Scientist: The target is the molybdopterin synthase sulfur carrier subunit from an unclassified Spirochaetota: MNDSAAGAAGAGLSVSVRYLSAVREQAGKRRDEVRLPSGSTLAAAAEWIRSNRGIEVPGPALMSTLNGHGWAQLPEGTATVLRDGDEIALFPLLSGG

The starting binder is a nanobody, numbered sequentially along its chain: QVQLVESGGGLVQAGGSLRLSCAASGRYFEIDIMGWFRQAPGKERDIVAAIVWINGFPYYADSVKGRFTISRDNAKNTVYLQMNSLKPEDTAVYYCNAEYHLDDSYTPGTSWGQGTQVTVSS

Predicted starting complex, target first:
Amino acid sequence: MNDSAAGAAGAGLSVSVRYLSAVREQAGKRRDEVRLPSGSTLAAAAEWIRSNRGIEVPGPALMSTLNGHGWAQLPEGTATVLRDGDEIALFPLLSGG
Amino acid sequence: QVQLVESGGGLVQAGGSLRLSCAASGRYFEIDIMGWFRQAPGKERDIVAAIVWINGFPYYADSVKGRFTISRDNAKNTVYLQMNSLKPEDTAVYYCNAEYHLDDSYTPGTSWGQGTQVTVSS
Repeated sequence: MNDSAAGAAGAGLSVSVRYLSAVREQAGKRRDEVRLPSGSTLAAAAEWIRSNRGIEVPGPALMSTLNGHGWAQLPEGTATVLRDGDEIALFPLLSGG
Repeated sequence: QVQLVESGGGLVQAGGSLRLSCAASGRYFEIDIMGWFRQAPGKERDIVAAIVWINGFPYYADSVKGRFTISRDNAKNTVYLQMNSLKPEDTAVYYCNAEYHLDDSYTPGTSWGQGTQVTVSS
């Protein structure tokens, strides 16, 4: 019944992507505000980042969080459904050398 | 540039605890990551723990998981390492590290503290 109203109210969601440390140089930006359709998953954000910034996430040289939680620890992984205002942070693999 | 001041090292018996502190000061645009590394005599400097500054995500080396806790105080630009159940193998110089940016232009910076000795006697 309200699918057209919900569709209009679902103009999308906004996800903040922060690029930290050496990832910032790769991205050429401190952050992005990414608009995605309502119902989008983390996979959609990952595809946006790959297509628009050339950053493969998840990837072997990269660590990633969603709202302070590592992507590898999310129960649904990249199938996790995003919400408006979610924050992604990308940073290099942490190591001693 | 960012200056790092460590404190809290010392001599402790096995099974004891110490709390390290590291305060960041100086000129920077944004701190990205702060953490702790250690170097024992004759060994390379190894990561111990790190914290992502904006969201508090912690990372721990396998050798310290469950015994050490990293935390931060954003208002003081200070990172802490609570070290519990200390072992002689934890004996090392502990170095604070910060990865940061100097300005809005993406110029990276890395700073190291001078180190604080932790000695765990058996």

Where do they meet?

Colleague: The nanobody's CDR1 and CDR3 face target residues S21 to R30, a polar stretch. CDR2 lies over the target's strands around T65 and F91, and the framework meets its tail, L94 to G96. All structures and binding effects here are computed, not measured.

Scientist: What does D32I/N55T do to the nanobody?

Colleague: It scores far below the start, with no reliable binding pose. D32 in CDR1 hydrogen-bonds to the target's S21 backbone, and N55 in CDR2 to its T65. Isoleucine cannot form such a bond and threonine may not reach, so either could be responsible.

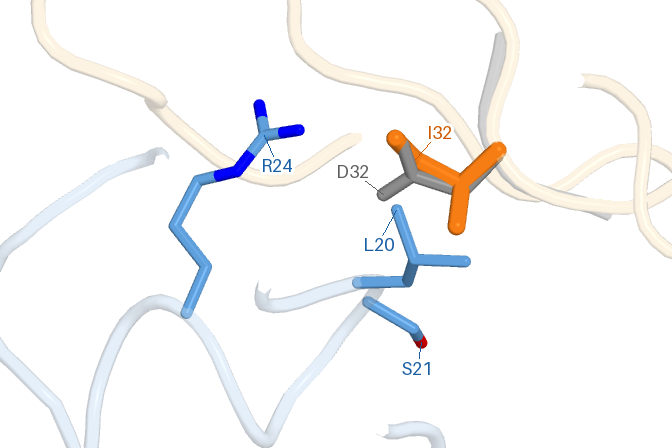
D32I overlaid on the earlier pose near L20, S21 and R24, with old side chains gray, new ones orange and target residues blue. Dashes in these pictures mark polar contacts in a single prediction; some don't hold up in repeat predictions, and the text doesn't count them.

Scientist: And E30T/Y106R?

Colleague: That mutant is expected to reduce affinity sharply, and its placement is uncertain. Threonine cannot keep E30's salt bridges to target R18 and R24. In CDR3, arginine replaces a ring lying against target R24, E25 and G28, bringing positive charge to an arginine-rich area.

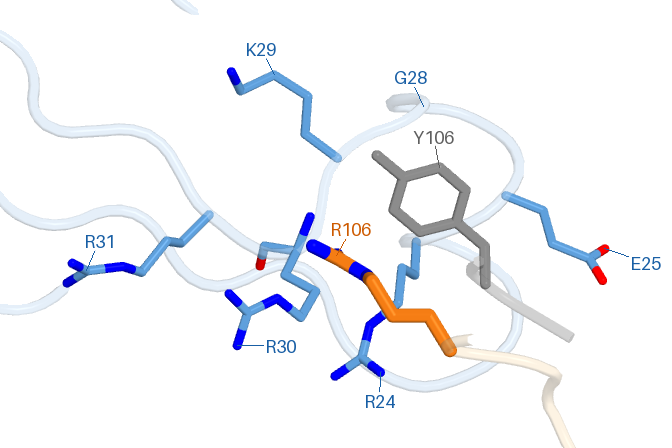
Y106R overlaid on the earlier pose near target R24, E25 and G28 to R31.

Scientist: What about F29E?

Colleague: It scores above the start and becomes the working design. The CDR1 phenylalanine rested against target R30, whereas glutamate forms a salt bridge with it. That pairing plausibly outweighs the lost hydrogen bond between nanobody H101 and target R24.

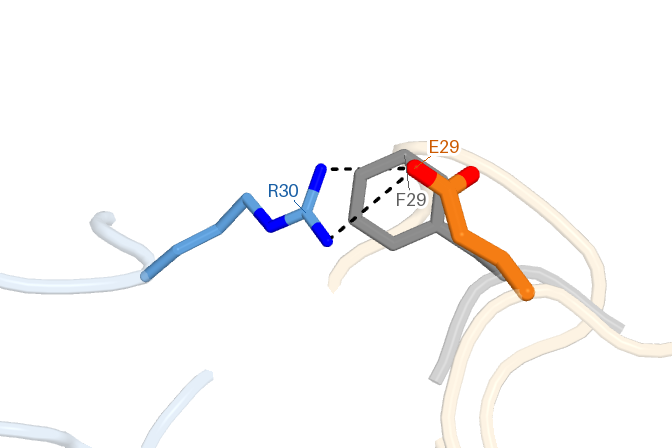
F29E beside target R30.

Scientist: How does N55L fare?

Colleague: Far below the working design. Leucine gives up the hydrogen bond to target T65 and the contact with G68, only grazing R18, E87 and A89. Nanobody I54 also leaves target L20. The two side chains are similar in size, which suggests the polar amide matters.

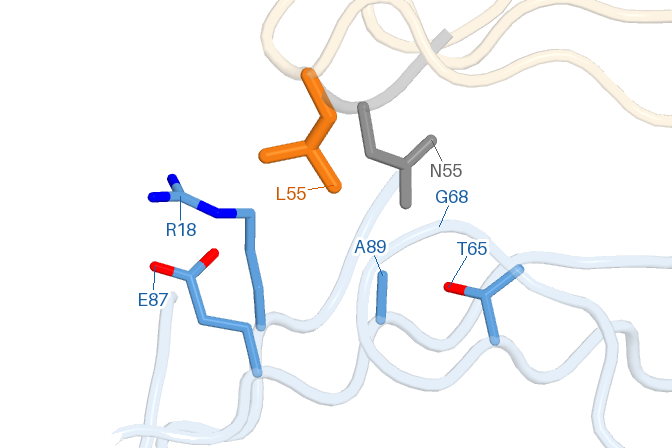
N55L among target R18, T65, G68, E87 and A89.

Scientist: Next, E29T/Y106S?

Colleague: It is expected to reduce affinity. Threonine drops the bridge to target R30, while the small serine keeps target R24 and E25 but loses G28 and K29. Nanobody residues 103 to 105 gain backbone hydrogen bonds to R24, apparently too little compensation, especially as D32 loses its salt bridge to that arginine.

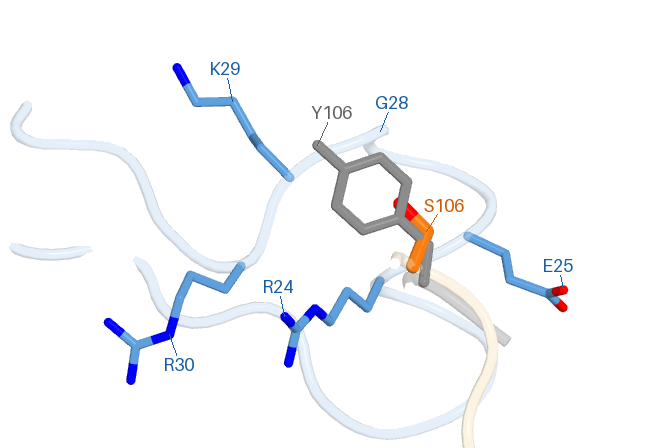
Y106S near target R24, E25, G28, K29 and R30.

Scientist: What happens with D32I/Y59W/E99I/T107A?

Colleague: The mutant scores far below the working design and has no dependable pose. It removes polar links from D32 and E99 to target S21, and from T107 to target E25. It also enlarges the ring beside target M63 and L94. No single cause can be separated out.

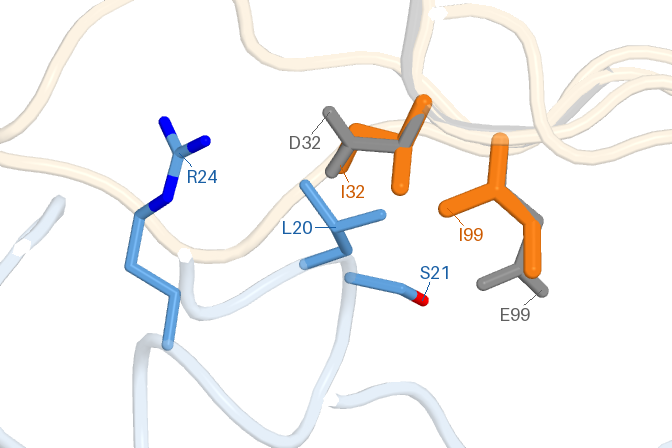
D32I and E99I overlaid on the earlier pose near target L20, S21 and R24.

Scientist: And D32N/I33F?

Colleague: Expect a large reduction in affinity, with the binding mode unresolved. Asparagine keeps aspartate's shape but lacks the charge that pairs with target R24. Phenylalanine may also be too bulky where I33 fits against target F91 and L94.

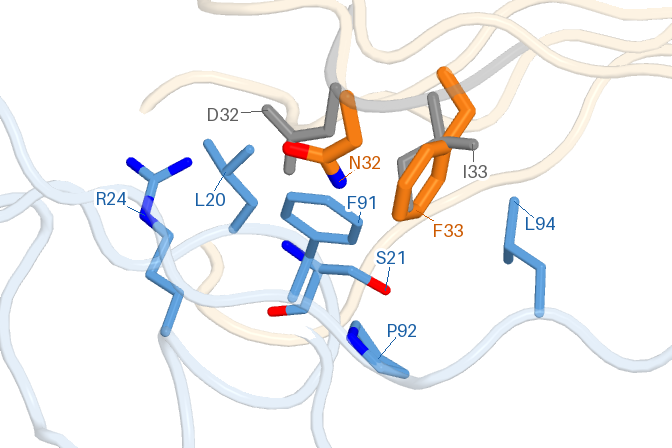
I33F and D32N near target L20, S21, R24, F91, P92 and L94.

Scientist: How about V52F/F57R/H101Y/P108N?

Colleague: It scores far below the working design, without a trustworthy pose. V52 and F57 both touch target F91, so added bulk and charge could disrupt that hydrophobic patch. H101 and P108 both sit against target S21, so the polar side of the site is altered too.

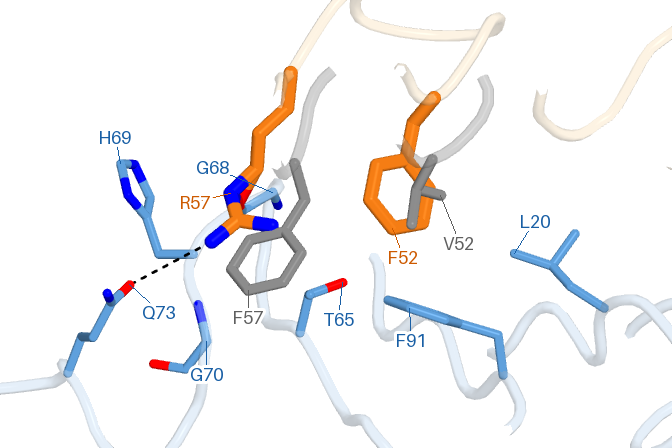
F57R and V52F near target L20, T65, G70 and F91.

Scientist: What of D32Q/F57N/T107Y/P108H?

Colleague: Affinity is expected to fall steeply, and no clear complex emerges. Glutamine removes the charge facing target R24, and asparagine cannot match F57's broad cover of target M63, T65 and F91. Larger rings at 107 and 108 might also crowd the target's helix.

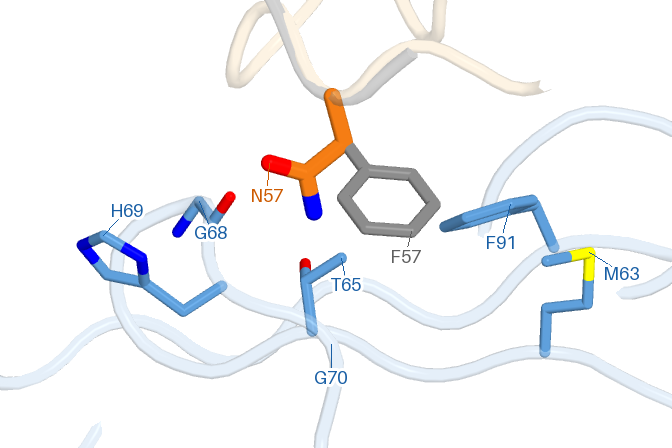
F57N overlaid on the earlier pose near target M63, T65, G70 and F91.

Scientist: And Y106L?

Colleague: This one scores above the working design and replaces it. Leucine retains the contacts with target R24, E25, G28 and K29, though the hydrogen bond to G28's backbone goes. I infer that nonpolar contact with this stretch matters more than tyrosine's hydroxyl.

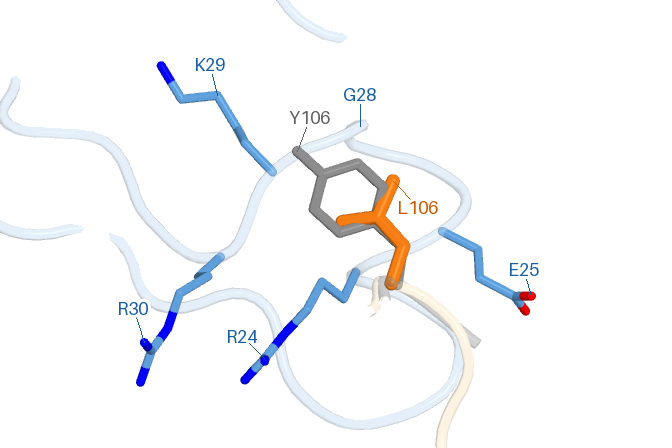
Y106L against target R24, E25, G28, K29 and R30.

Scientist: What does E30M/D32R give?

Colleague: A large expected reduction in affinity, and no convincing pose. Methionine cannot make E30's salt bridges to target R18, R24 and R30. Arginine at 32 reverses the charge facing R24, probably turning attraction into repulsion.

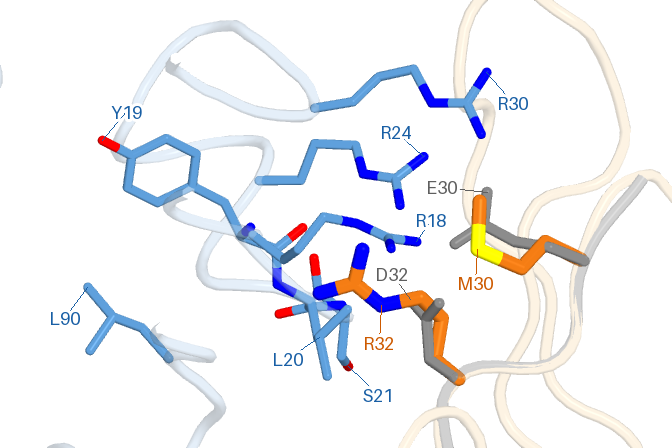
D32R and E30M overlaid on the earlier pose near target R18, S21, R24 and R30.

Scientist: Now A50S/N55F/S105K/P108E?

Colleague: It scores far below the working design, despite new contacts: serine meets target L94, and glutamate hydrogen-bonds to target S21 and A22. Phenylalanine abandons target T65 for E87 and A89, lysine finds no lasting partner, and nanobody D104 loses its bridge to target R30. The missing T65 bond echoes N55L, but isn't isolated here.

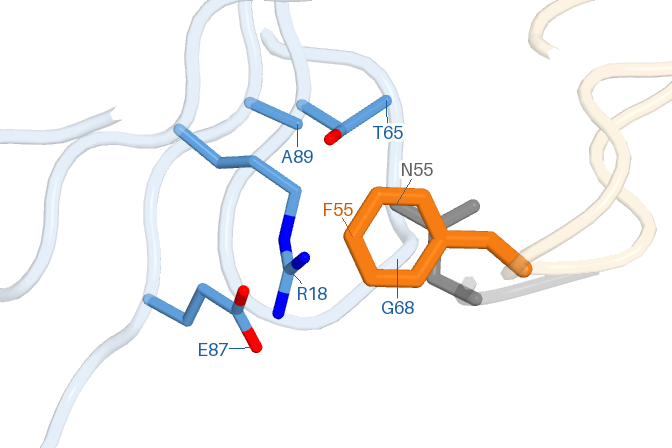
N55F among target R18, T65, G68, E87 and A89.

Scientist: How does E29A/T110V compare?

Colleague: It is expected to enhance affinity, and both mutations are carried forward. By now E29 no longer holds target R30, and neither position touches the target consistently before or after. Nanobody D104 even loses its bridge to R30, so the contacts don't explain the gain.

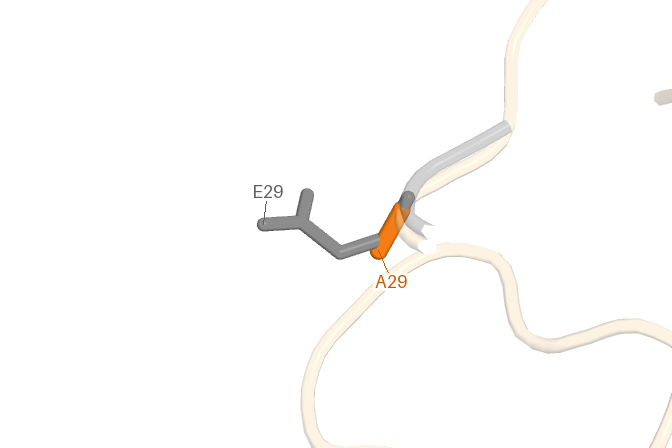
E29A, with no target residue close enough to draw.

Scientist: What about L106P/T107P?

Colleague: That scores far below the working design and cannot be placed reliably. L106 covered target R24 to K29, and T107 hydrogen-bonded to target E25. Consecutive prolines restrict the backbone and remove its amide hydrogens, which could distort CDR3.

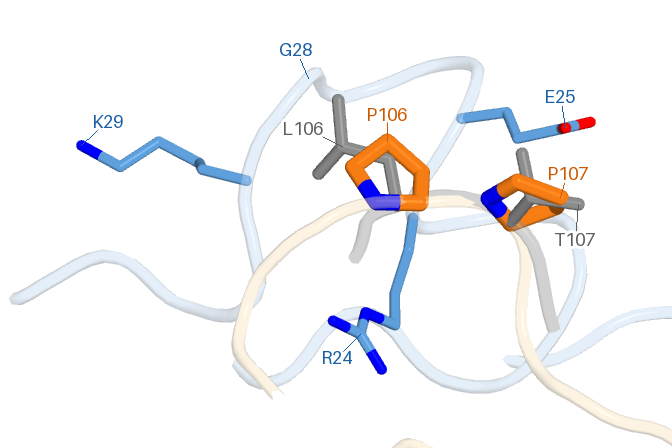
L106P and T107P near target R24, E25, G28 and K29.

Scientist: And F57R alone?

Colleague: It is expected to reduce affinity greatly, leaving no credible pose. The ring lay across target M63, T65, G70 and F91, a largely nonpolar surface that presumably suits a flexible, charged arginine poorly. This mutation could by itself account for the earlier mutant containing it.

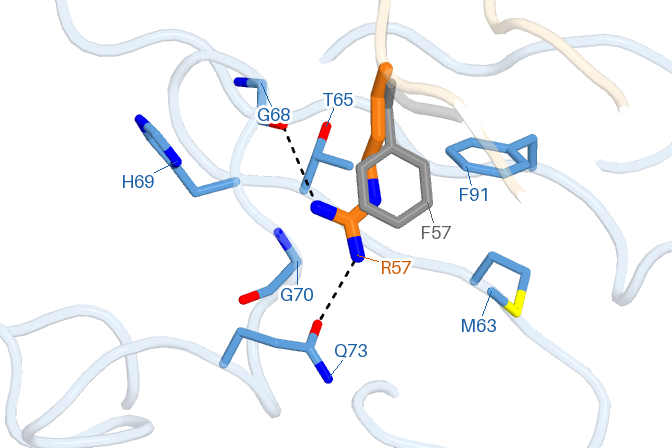
F57R near target M63, T65, G70 and F91.

Scientist: What comes of E30S/P108R?

Colleague: The pair scores far below the working design. Serine just brushes target R24, losing the salt bridges to it and R30. Arginine keeps proline's contacts with target S21 and A22, but neighboring T107 loses its bond to target E25. The lost charge pairs are a plausible, unproven cause.

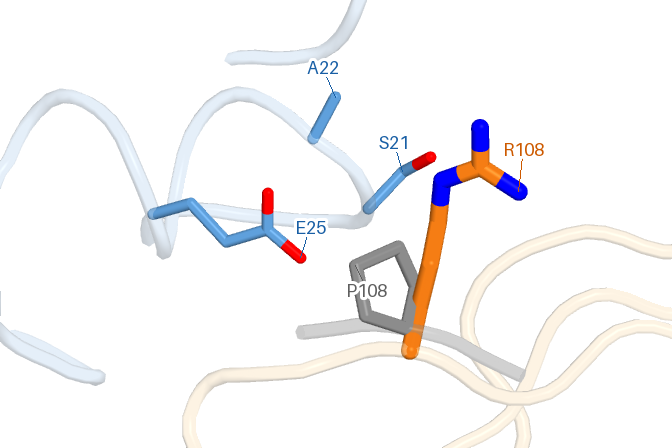
P108R near target S21, A22 and E25.

Scientist: And Y28G/W53L/L102E/T107V?

Colleague: Together they score above the working design, and all are kept. Positions 28, 53 and 102 have no persistent target contact either way. Valine gives up threonine's hydrogen bond and only skims target E25, so that bond appears dispensable. Small shifts at nanobody I47 and F57 offer no clear explanation for the gain.

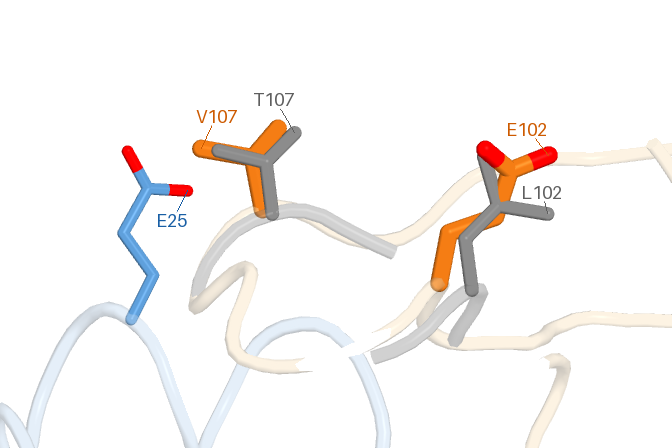
T107V and L102E, with target E25.

Scientist: What does P108I do?

Colleague: It is expected to reduce affinity. Isoleucine keeps target S21 but loses A22, and the backbone hydrogen bond between nanobody L106 and target E25 disappears. Proline's rigid ring may help hold CDR3 against the helix.

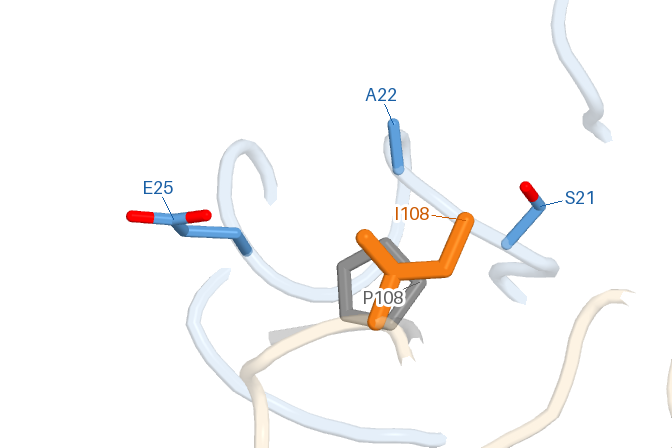
P108I near target S21, A22 and E25.

Scientist: Which design comes out best overall?

Colleague: The one carrying Y28G/F29A/W53L/L102E/Y106L/T107V/T110V, which scores far above the start and has a confidently predicted interface: QVQLVESGGGLVQAGGSLRLSCAASGRGAEIDIMGWFRQAPGKERDIVAAIVLINGFPYYADSVKGRFTISRDNAKNTVYLQMNSLKPEDTAVYYCNAEYHEDDSLVPGVSWGQGTQVTVSS

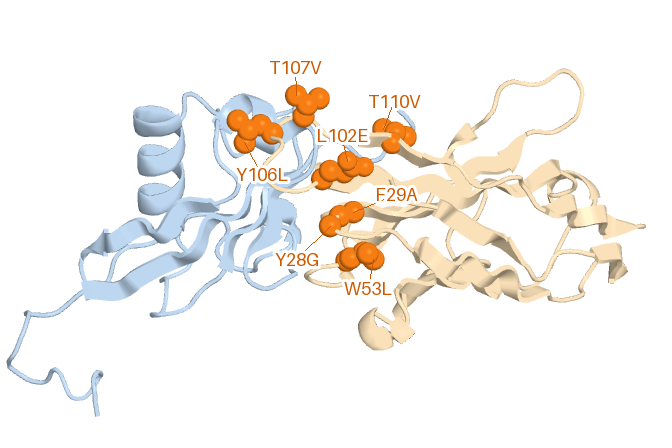
The final complex, with the target pale blue, the nanobody pale orange and changed side chains as orange spheres.

Scientist: So what does this target want from a binder?

Colleague: The predictions favor acidic residues at nanobody positions 30 and 32, facing target R24 and R30, although those were only ever changed alongside others. Single mutations support a polar asparagine at 55 for target T65, phenylalanine at 57 over target M63 and F91, leucine at 106 along target R24 to K29, and proline at 108 beside target S21 and A22.

The best design also keeps nonpolar I33, V52 and I54 against target L94, F91 and L20, with polar E99 and H101 bonding to target S21. The predictions argue against neutralizing the acidic pair, putting a hydrophobic residue at 55, placing arginine at 57 or introducing consecutive prolines at 106 and 107.